User: The target is a guanylate cyclase domain-containing protein from Caenorhabditis japonica.

Target sequence: MLSEEFIDCTLLFTDIVTFTNICALCTPYDVVTLLNDLYLRFDRLVGLHDAYKVETIGDAYMIVGGVPNHCENHAERVLNISIGMLMESKLVLSPITHKPIKIRLGVHSGPVVAGVVGIRMPR

Starting minibinder: SRSVATFEGDDSEDLLEAAEELRAEGDDEDADAIEDIVEEYREEAKDSGESQDEIDMEIMRRVLRRFLQ

The predicted pose of the binder on its target:
């Protein structure tokens, strides 16, 4: 497997709080509709700020700033995306409560290893 | 340096809950940083005319910036 280490990157993970409950109480169509709406909004933000989307795992959405091209402002780009994601989540309603969904964000700065399979943080 | 932070929701009370969790895990420095940012900006914005949503989003921006460096 070919891989490349990027010394200075910023990662963002986000997922939907109580997603398990939504899946248990809603039709598969409602769940897919929710994810499509949310992820189209997130994809636009990622494109506007020139960050790299990693393949989704379940309801988890992951991006990296500073990959594939190094850039000094990778943390600021990811910060702006994070704020945008929070703002967009207020416009996406839970199919259960009909209130805005709540998302969880995880952020990290540091080196990453990117390759054909995916991205992971070196130890 | 490296920072890892996880936040649920988007209002300043959610951030204070995150600080409580960090403190319980022994991460006092990070918990203090979040609490200081919340307290400082709430005081700065006291007479600013900003809505609560605007205040909470700016607090979130400052907390995220602290953890992203």
């Amino acid at each position: 497997m070919l891989s490349e280490e990027f010394i200075d990157c910023t990662l963002l993970f986000t997922d939907i709080v109580t997603f398990t409950n939504i899946c248990a109480l809603c039709t598969p169509y409602d769940v897919v509709t929710l994810l499509n709406d949310l992820y189209l909004r997130f994809d636009r933000l990622v494109g506007l700020h020139d960050a790299y989307k990693v393949e989704t795992i379940g309801d988890a959405y992951m991006i990296v700033g500073g990959v594939p091209n190094h850039c000094e402002n990778h943390a600021e780009r990811v910060l702006n995306i994070s704020i945008g994601m929070l703002m967009e989540s207020k416009l996406v309603l839970s199919p259960i409560t009909h209130k805005p969904i709540k998302i969880r964000l995880g952020v990290h700065s540091g080196p990453v290893v990117a390759g054909v399979v995916g991205i992971r943080m070196p130890r | 340096s490296r920072s890892v932070a996880t936040f649920e929701g988007d209002d300043s009370e959610d951030l204070l809950e995150a600080a409580e969790e960090l403190r319980a895990e022994g991460d006092d420095e990070d918990a203090d940083a979040i609490e200081d940012i919340v307290e400082e900006y709430r005081e700065e914005a006291k007479d600013s005319g900003e809505s609560q949503d605007e205040i909470d989003m700016e607090i979130m921006r400052r907390v995220l910036r602290r953890f992203l460096q």

Reply: All the structures and binding outcomes discussed here are computed, not measured.

User: The first mutation is M60I. Met60, in the binder's third helix, rests against target Leu86. What happens?

Reply: The variant is predicted to bind more tightly and becomes the running best. Ile60 touches both Ile83 and Leu86 of the target, and binder Phe7 now reaches Leu86 too, although binder Asp10 loses its salt bridge to Lys90. The branched side chain probably fits this hydrophobic helix face more snugly.

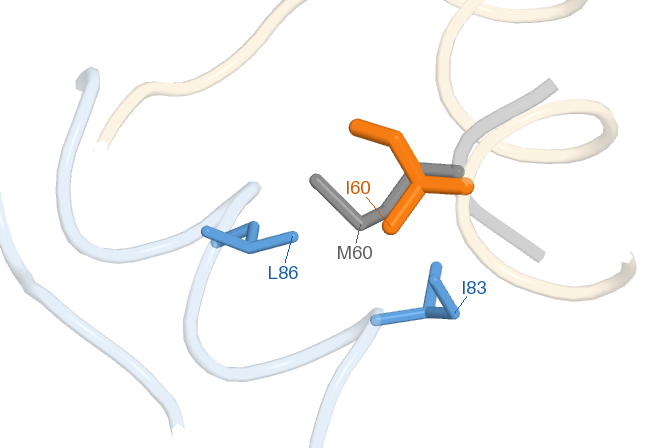
M60I beside target Ile83 and Leu86, with the old side chain gray, the new one orange and target residues blue. Dashes in these pictures mark polar contacts in a single prediction; some don't hold up in repeat predictions, and the text doesn't count them.

User: What about R61T? Next door in the helix, Arg61 hydrogen-bonds to target Asn80 and lies against Ile83.

Reply: Predicted affinity is far lower. Thr61 still touches Ile83 but loses the Asn80 bond, presumably for lack of reach. A backbone hydrogen bond between binder Ala5 and target Val107 also disappears.

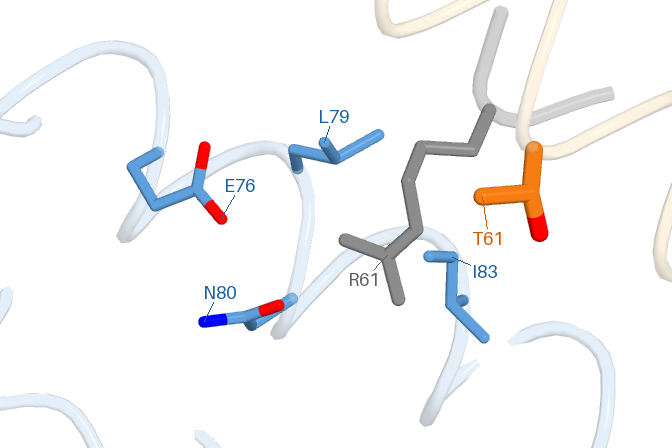
R61T with target Glu76, Leu79, Asn80 and Ile83.

User: And E8Y/L64V? Glu8, on the binder's strand, forms a salt bridge with target Arg104 and touches Val17. Leu64, in the third helix, meets target Leu79 and Val107.

Reply: This is expected to be a much weaker binder, and it has no reliable modelled position on the target. Tyrosine removes a complementary charge and valine shortens a hydrophobic side chain. Either could be responsible.

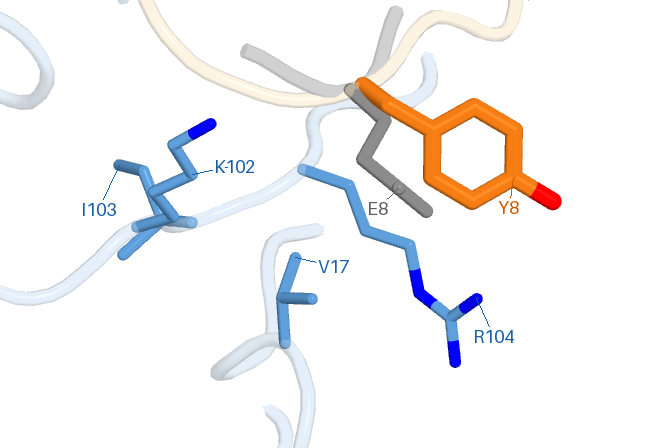
E8Y with target Val17, Lys102, Ile103 and Arg104.

User: How does S3F/R61P fare? Ser3, in the binder's opening loop, only grazes target Val107 and His108, while Arg61 holds Asn80.

Reply: It is predicted to bind more weakly. The binder shifts, and Phe3 lies against Val107, making a backbone bond to it as binder Ala5 loses its own. Pro61 keeps the Ile83 contact but not the Asn80 bond. Proline may also strain the helix, but the two effects cannot be separated.

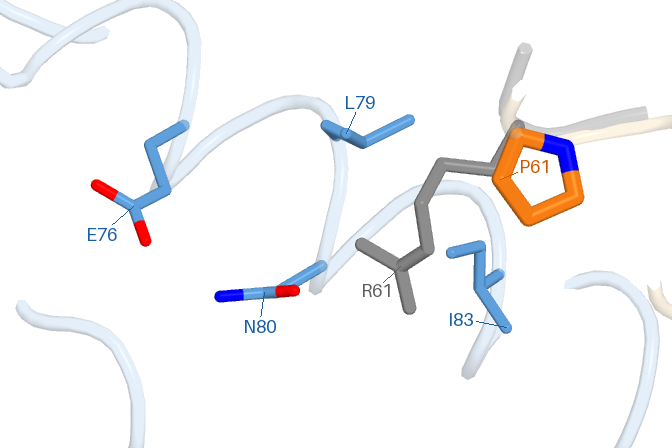
R61P with target Glu76, Leu79, Asn80 and Ile83.

User: What if S3G removes that lightly touching serine side chain?

Reply: Predicted affinity is essentially unchanged, so the running best still has only M60I. Gly3 just brushes target His108, which suggests the serine contributes little.

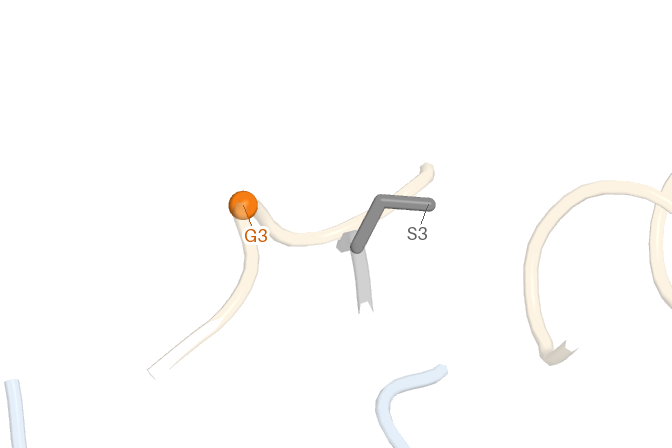
S3G, with no target residue close enough to be drawn.

User: Next is E8R/L64A, replacing the binder's partners for target Arg104 and for Leu79 and Val107. What is predicted?

Reply: The pair is expected to reduce affinity sharply, and no dependable complex emerges. Arg8 would bring positive charge up to Arg104, and Ala64 could leave a hydrophobic gap. As both positions again change together, neither can be singled out.

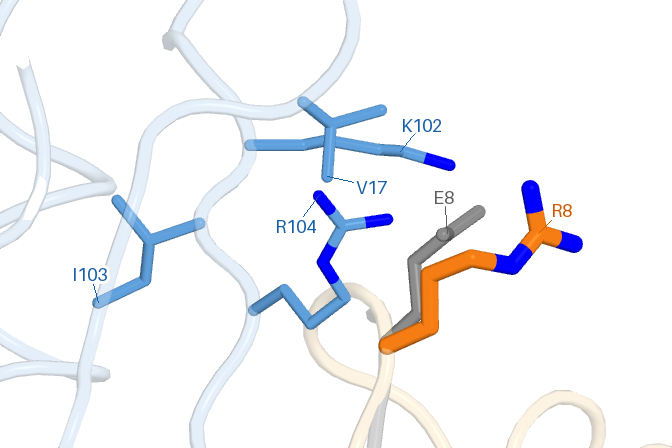
E8R with target Val17, Lys102, Ile103 and Arg104.

User: Does E50L matter? Glu50 sits in a binder loop with no consistent target contact.

Reply: The variant is predicted to bind about as tightly as the running best and is not kept. Leu50 makes no lasting contact either, so its hydrophobic surface apparently has nothing to meet.

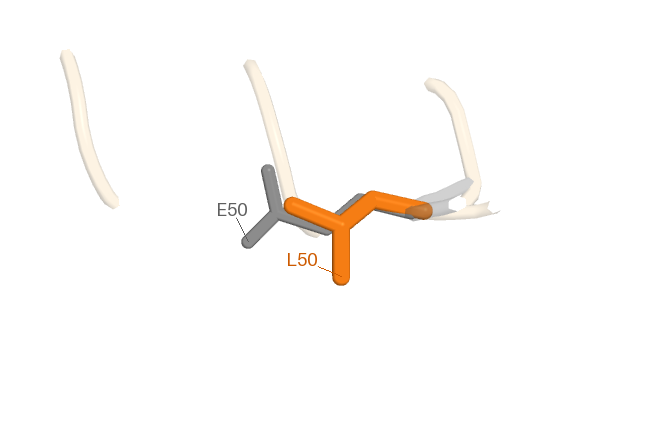
E50L, with no target residue near enough to show.

User: And R2S? Arg2, in the binder's opening loop, lies against target Ser109 and Gly110.

Reply: Expected affinity stays about level, and Arg2 remains. Ser2 hydrogen-bonds to target His108 instead, perhaps trading one modest peripheral contact for another.

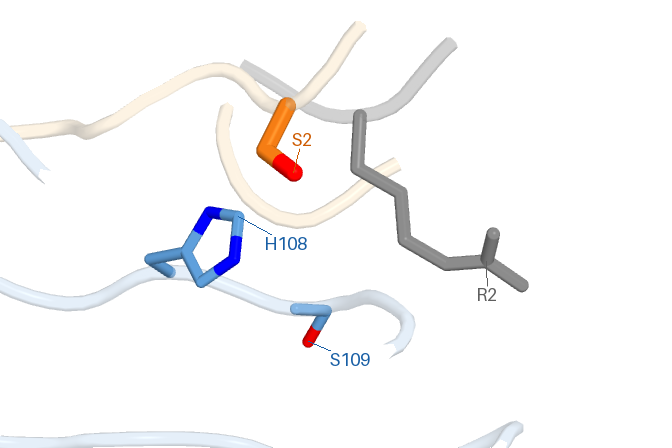
R2S near target His108 and Ser109, with the old binder laid onto the new pose.

User: What does S3G/D10N do? Ser3 skims target Val107 and His108, and Asp10, in the loop after the binder's strand, touches Lys90.

Reply: This is expected to be a stronger binder, and both mutations join the running best. Gly3 makes backbone hydrogen bonds with target His108 and Ser109. Asn10 makes one with Lys90 and touches Lys102, while binder Asp14 forms a salt bridge with Lys102. Since S3G alone changes little, the gain probably needs Asn10, by itself or together with the glycine.

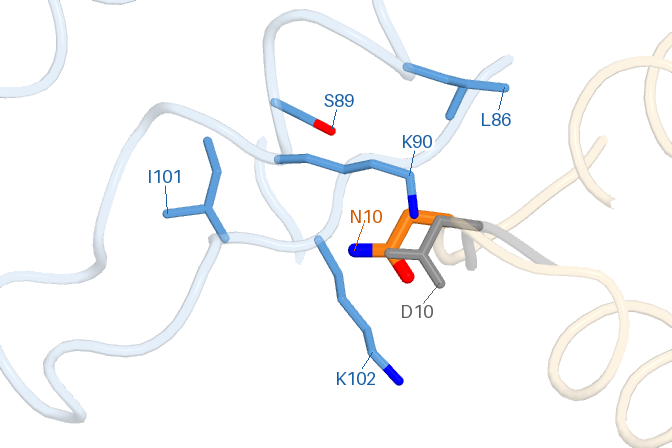
D10N with target Leu86, Ser89, Lys90, Ile101 and Lys102.

User: Now F7E/R65K. Phe7, on the binder's strand, touches target Leu86 and pairs its backbone with Leu105. Arg65, in the third helix, forms a salt bridge with Glu76 and contacts Leu79. What follows?

Reply: Predicted affinity is much lower, with no trustworthy placement of the binder. A charge among leucines is plausibly costly, whereas lysine at least preserves the charge at 65, but this variant isolates neither mutation.

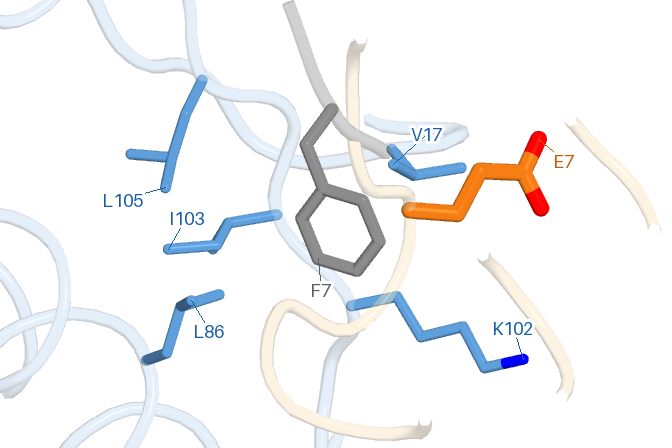
F7E laid onto the earlier pose, with target Val17, Leu86, Lys102, Ile103 and Leu105.

User: What about F7I, which puts another hydrophobic residue where the ring meets target Leu86?

Reply: It is predicted to bind more weakly. Ile7 keeps the backbone bond and leans on target Leu105, but no longer touches Leu86. In this setting the smaller side chain may fill the space less well.

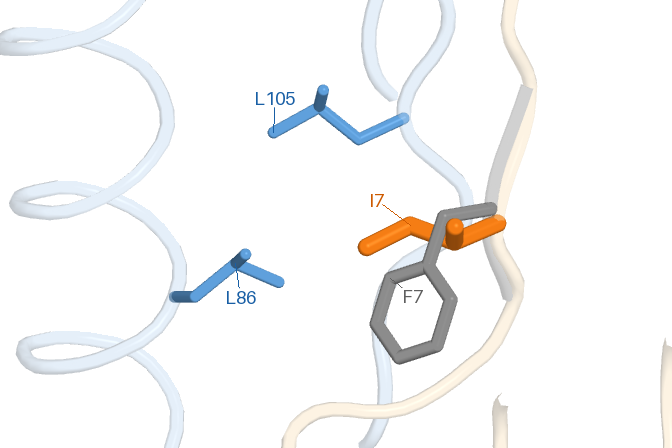
F7I with target Leu86 and Leu105.

User: And G9E? Gly9, just past the binder's strand, makes a backbone hydrogen bond with target Ile103.

Reply: That mutation is expected to reduce affinity greatly. Glu9 loses the bond and only skims target Leu86, and the binder's Phe7 and Glu8 lose contact with Leu86 and Val17, respectively. The loop probably needs glycine's small size or backbone freedom to lie against the target.

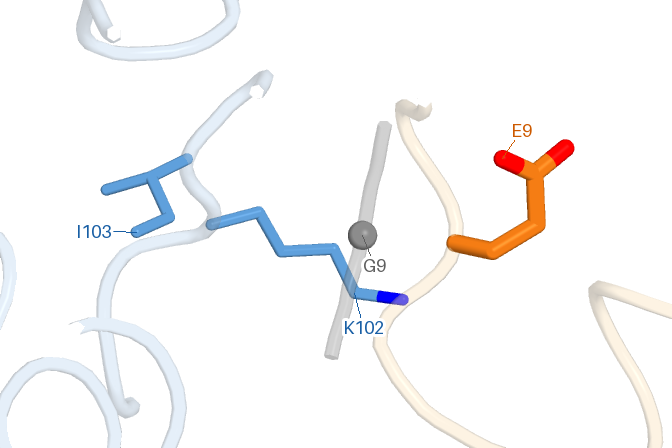
G9E with target Lys102 and Ile103.

User: How about E8D, shortening the acid that contacts target Arg104 and Val17?

Reply: Predicted affinity is lower. Asp8 keeps both contacts, salt bridge included, so they do not readily explain the drop. The shorter side chain may reach Arg104 with poorer geometry.

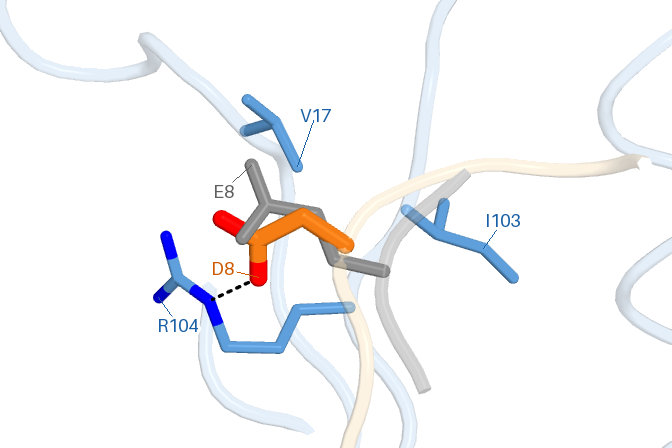
E8D with target Val17, Ile103 and Arg104.

User: What happens with N10Q? Binder Asn10 has a backbone hydrogen bond with target Lys90 and touches Lys102.

Reply: The variant is predicted to bind more tightly and takes over as the running best. Gln10 retains both contacts and adds hydrogen bonds to the backbone of target Pro100 and Ile101. Its extra methylene likely brings the amide within range.

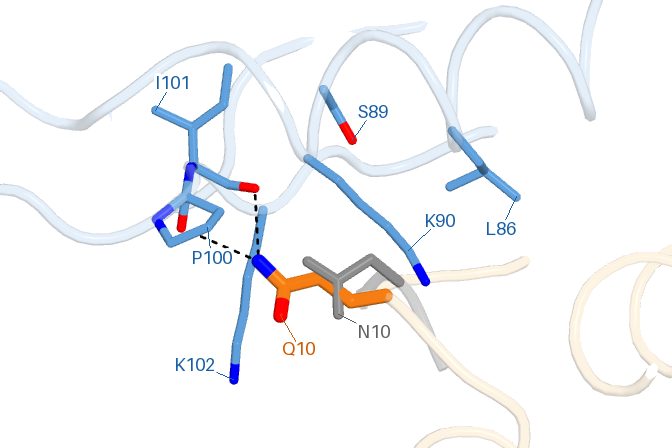
N10Q with target Leu86, Ser89, Lys90, Pro100, Ile101 and Lys102.

User: And F7I/E50L? Binder Phe7 contacts target Leu86 and Leu105, while Glu50 has no regular partner.

Reply: The result is expected to be a far weaker binder. Ile7 touches both leucines this time, Leu50 stays off the interface, and binder Gln10 loses its bond to target Pro100. The earlier single mutations point toward F7I, though a missing Leu86 contact cannot be the explanation here.

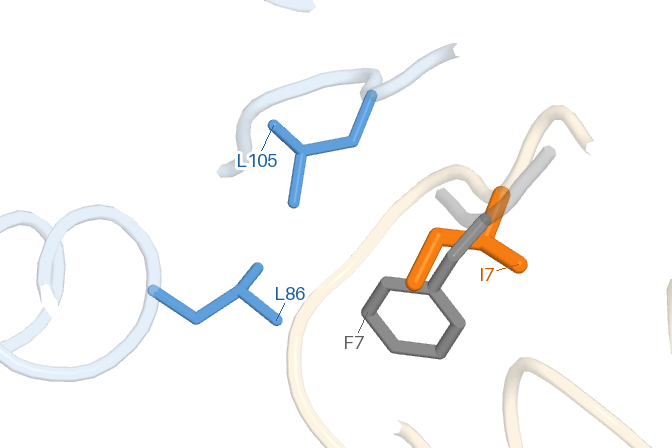
F7I beside target Leu86 and Leu105.

User: What of Q10N/L15A? Gln10 bonds to target Lys90, Pro100 and Ile101. Leu15, in the binder's first helix, has no sustained target contact.

Reply: Predicted affinity is lower. Asn10 keeps the Lys90 bond but loses the other two, and Ala15 makes no steady contact. Undoing N10Q could account for this, although the smaller residue at 15 might also loosen the binder's fold.

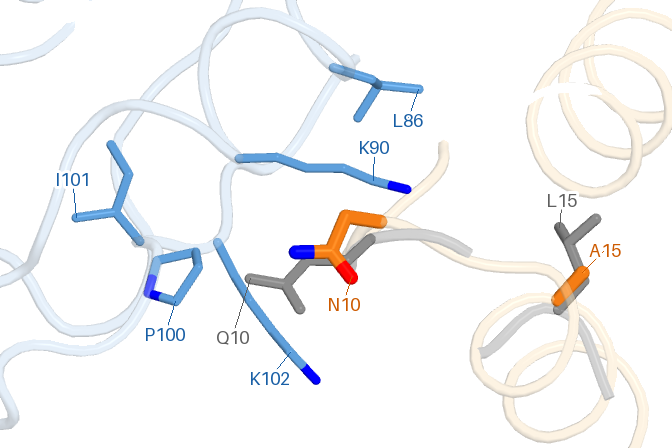
Q10N/L15A with target Leu86, Lys90, Pro100, Ile101 and Lys102.

User: How does F7I do alone in the Gln10 design, where Phe7 still meets target Leu86?

Reply: It is predicted to bind much more weakly. Ile7 contacts target Leu105 but not Leu86, and binder Gln10 again loses its Pro100 bond. E50L is therefore not needed for a large drop, and the change at 7 may disturb the neighboring loop.

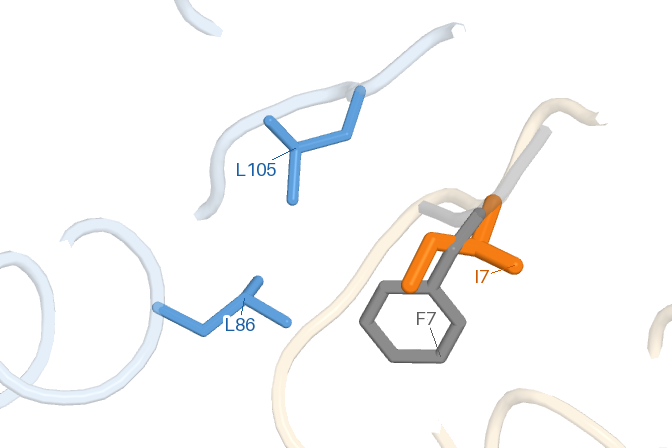
F7I shown with target Leu86 and Leu105.

User: And A5F/Q10N? Ala5, on the binder's strand, pairs its backbone with target Val107, and Gln10 bonds to Lys90, Pro100 and Ile101.

Reply: Together they are expected to enhance affinity, giving a new running best. Phe5 keeps the backbone bond, Asn10 rests against target Leu86 and Lys90 without those hydrogen bonds, and binder Leu64 gains contact with Leu105 and Val107.

This variant differs only by A5F from the earlier Asn10 design, which Gln10 outperforms, so the credit goes to Phe5. Its own contacts do not show why, but the ring may help seat the binder's strand and helix.

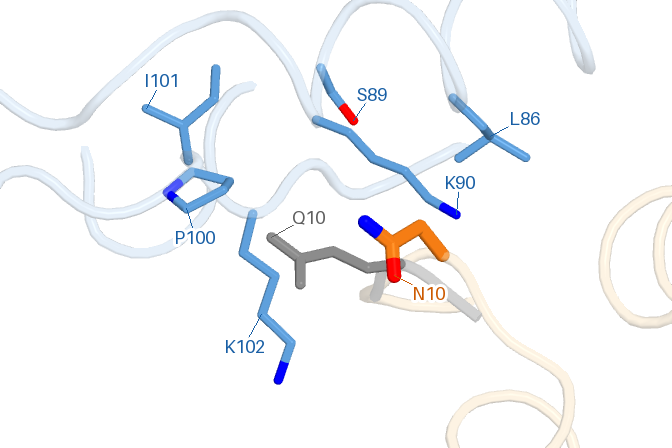
Q10N with target Leu86, Ser89, Lys90, Pro100, Ile101 and Lys102.

User: What about F7I/E20A? Phe7 touches target Leu86 and pairs with Leu105, while Glu20, in the binder's first helix, has no persistent target contact.

Reply: Predicted affinity hardly moves, and the running best stands. Ile7 keeps only the backbone bond, and Ala20 stays clear of the target. The contacts do not explain why isoleucine is tolerated now. Phe5 might compensate, or E20A might offset a loss.

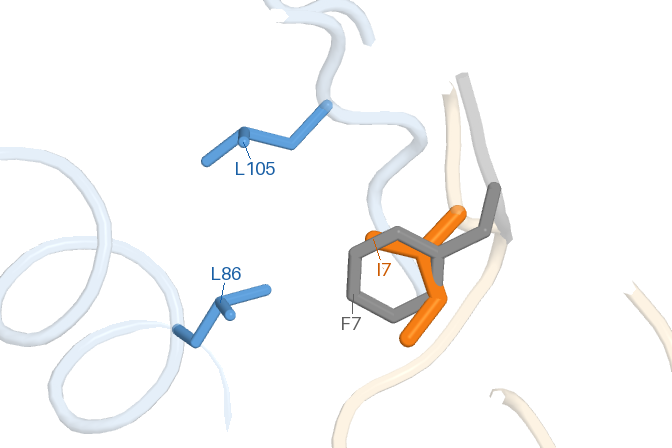
F7I next to target Leu86 and Leu105.

User: Which design is best overall?

Reply: The one carrying S3G/A5F/D10N/M60I, which is predicted to bind far more tightly than the start, with a confidently modelled interface.

Its sequence is: SRGVFTFEGNDSEDLLEAAEELRAEGDDEDADAIEDIVEEYREEAKDSGESQDEIDMEIIRRVLRRFLQ

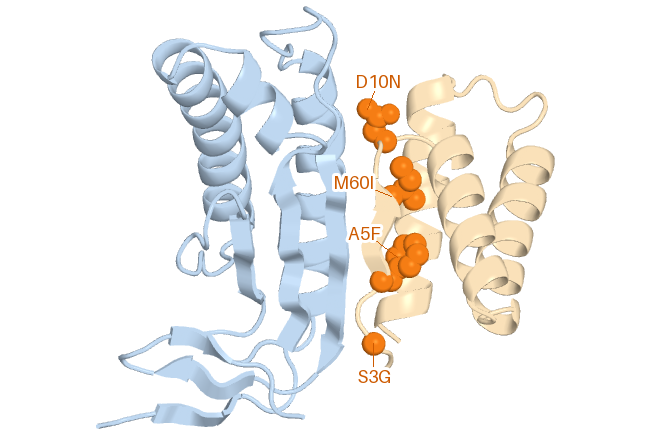
The final complex, with the target pale blue, the binder pale orange and side chains that differ from the start as orange spheres.

User: What does this target want from a binder?

Reply: The predictions favor a strand and a helix working together. Binder positions 5, 7 and 9 make backbone bonds to target Val107, Leu105 and Ile103. Phenylalanine is favored at 5 and is the safest choice at 7, with glycine at 9 and glutamate at 8, facing target Arg104. At 10 they favor a neutral amide. Glutamine beats asparagine alongside Ala5 but is untested with Phe5.

On the binder's helix, hydrophobic Met57, Ile60, Leu64 and Leu68 cover target Leu79, Ile83, Leu86 and Val107, with isoleucine preferred to methionine at 60. Around them, binder Arg61 reaches Asn80 and Glu76, Arg65 also pairs with Glu76, and Asp53 pairs with Lys90. The single mutations at 2, 3 and 50 make little difference.

The predictions argue against shortening Arg61 or Glu8, replacing Gly9 with glutamate and, in most settings, putting isoleucine at 7. Removing the acid at 8, shrinking Leu64 and placing a charge at 7 also look risky, though that evidence comes only from paired mutations.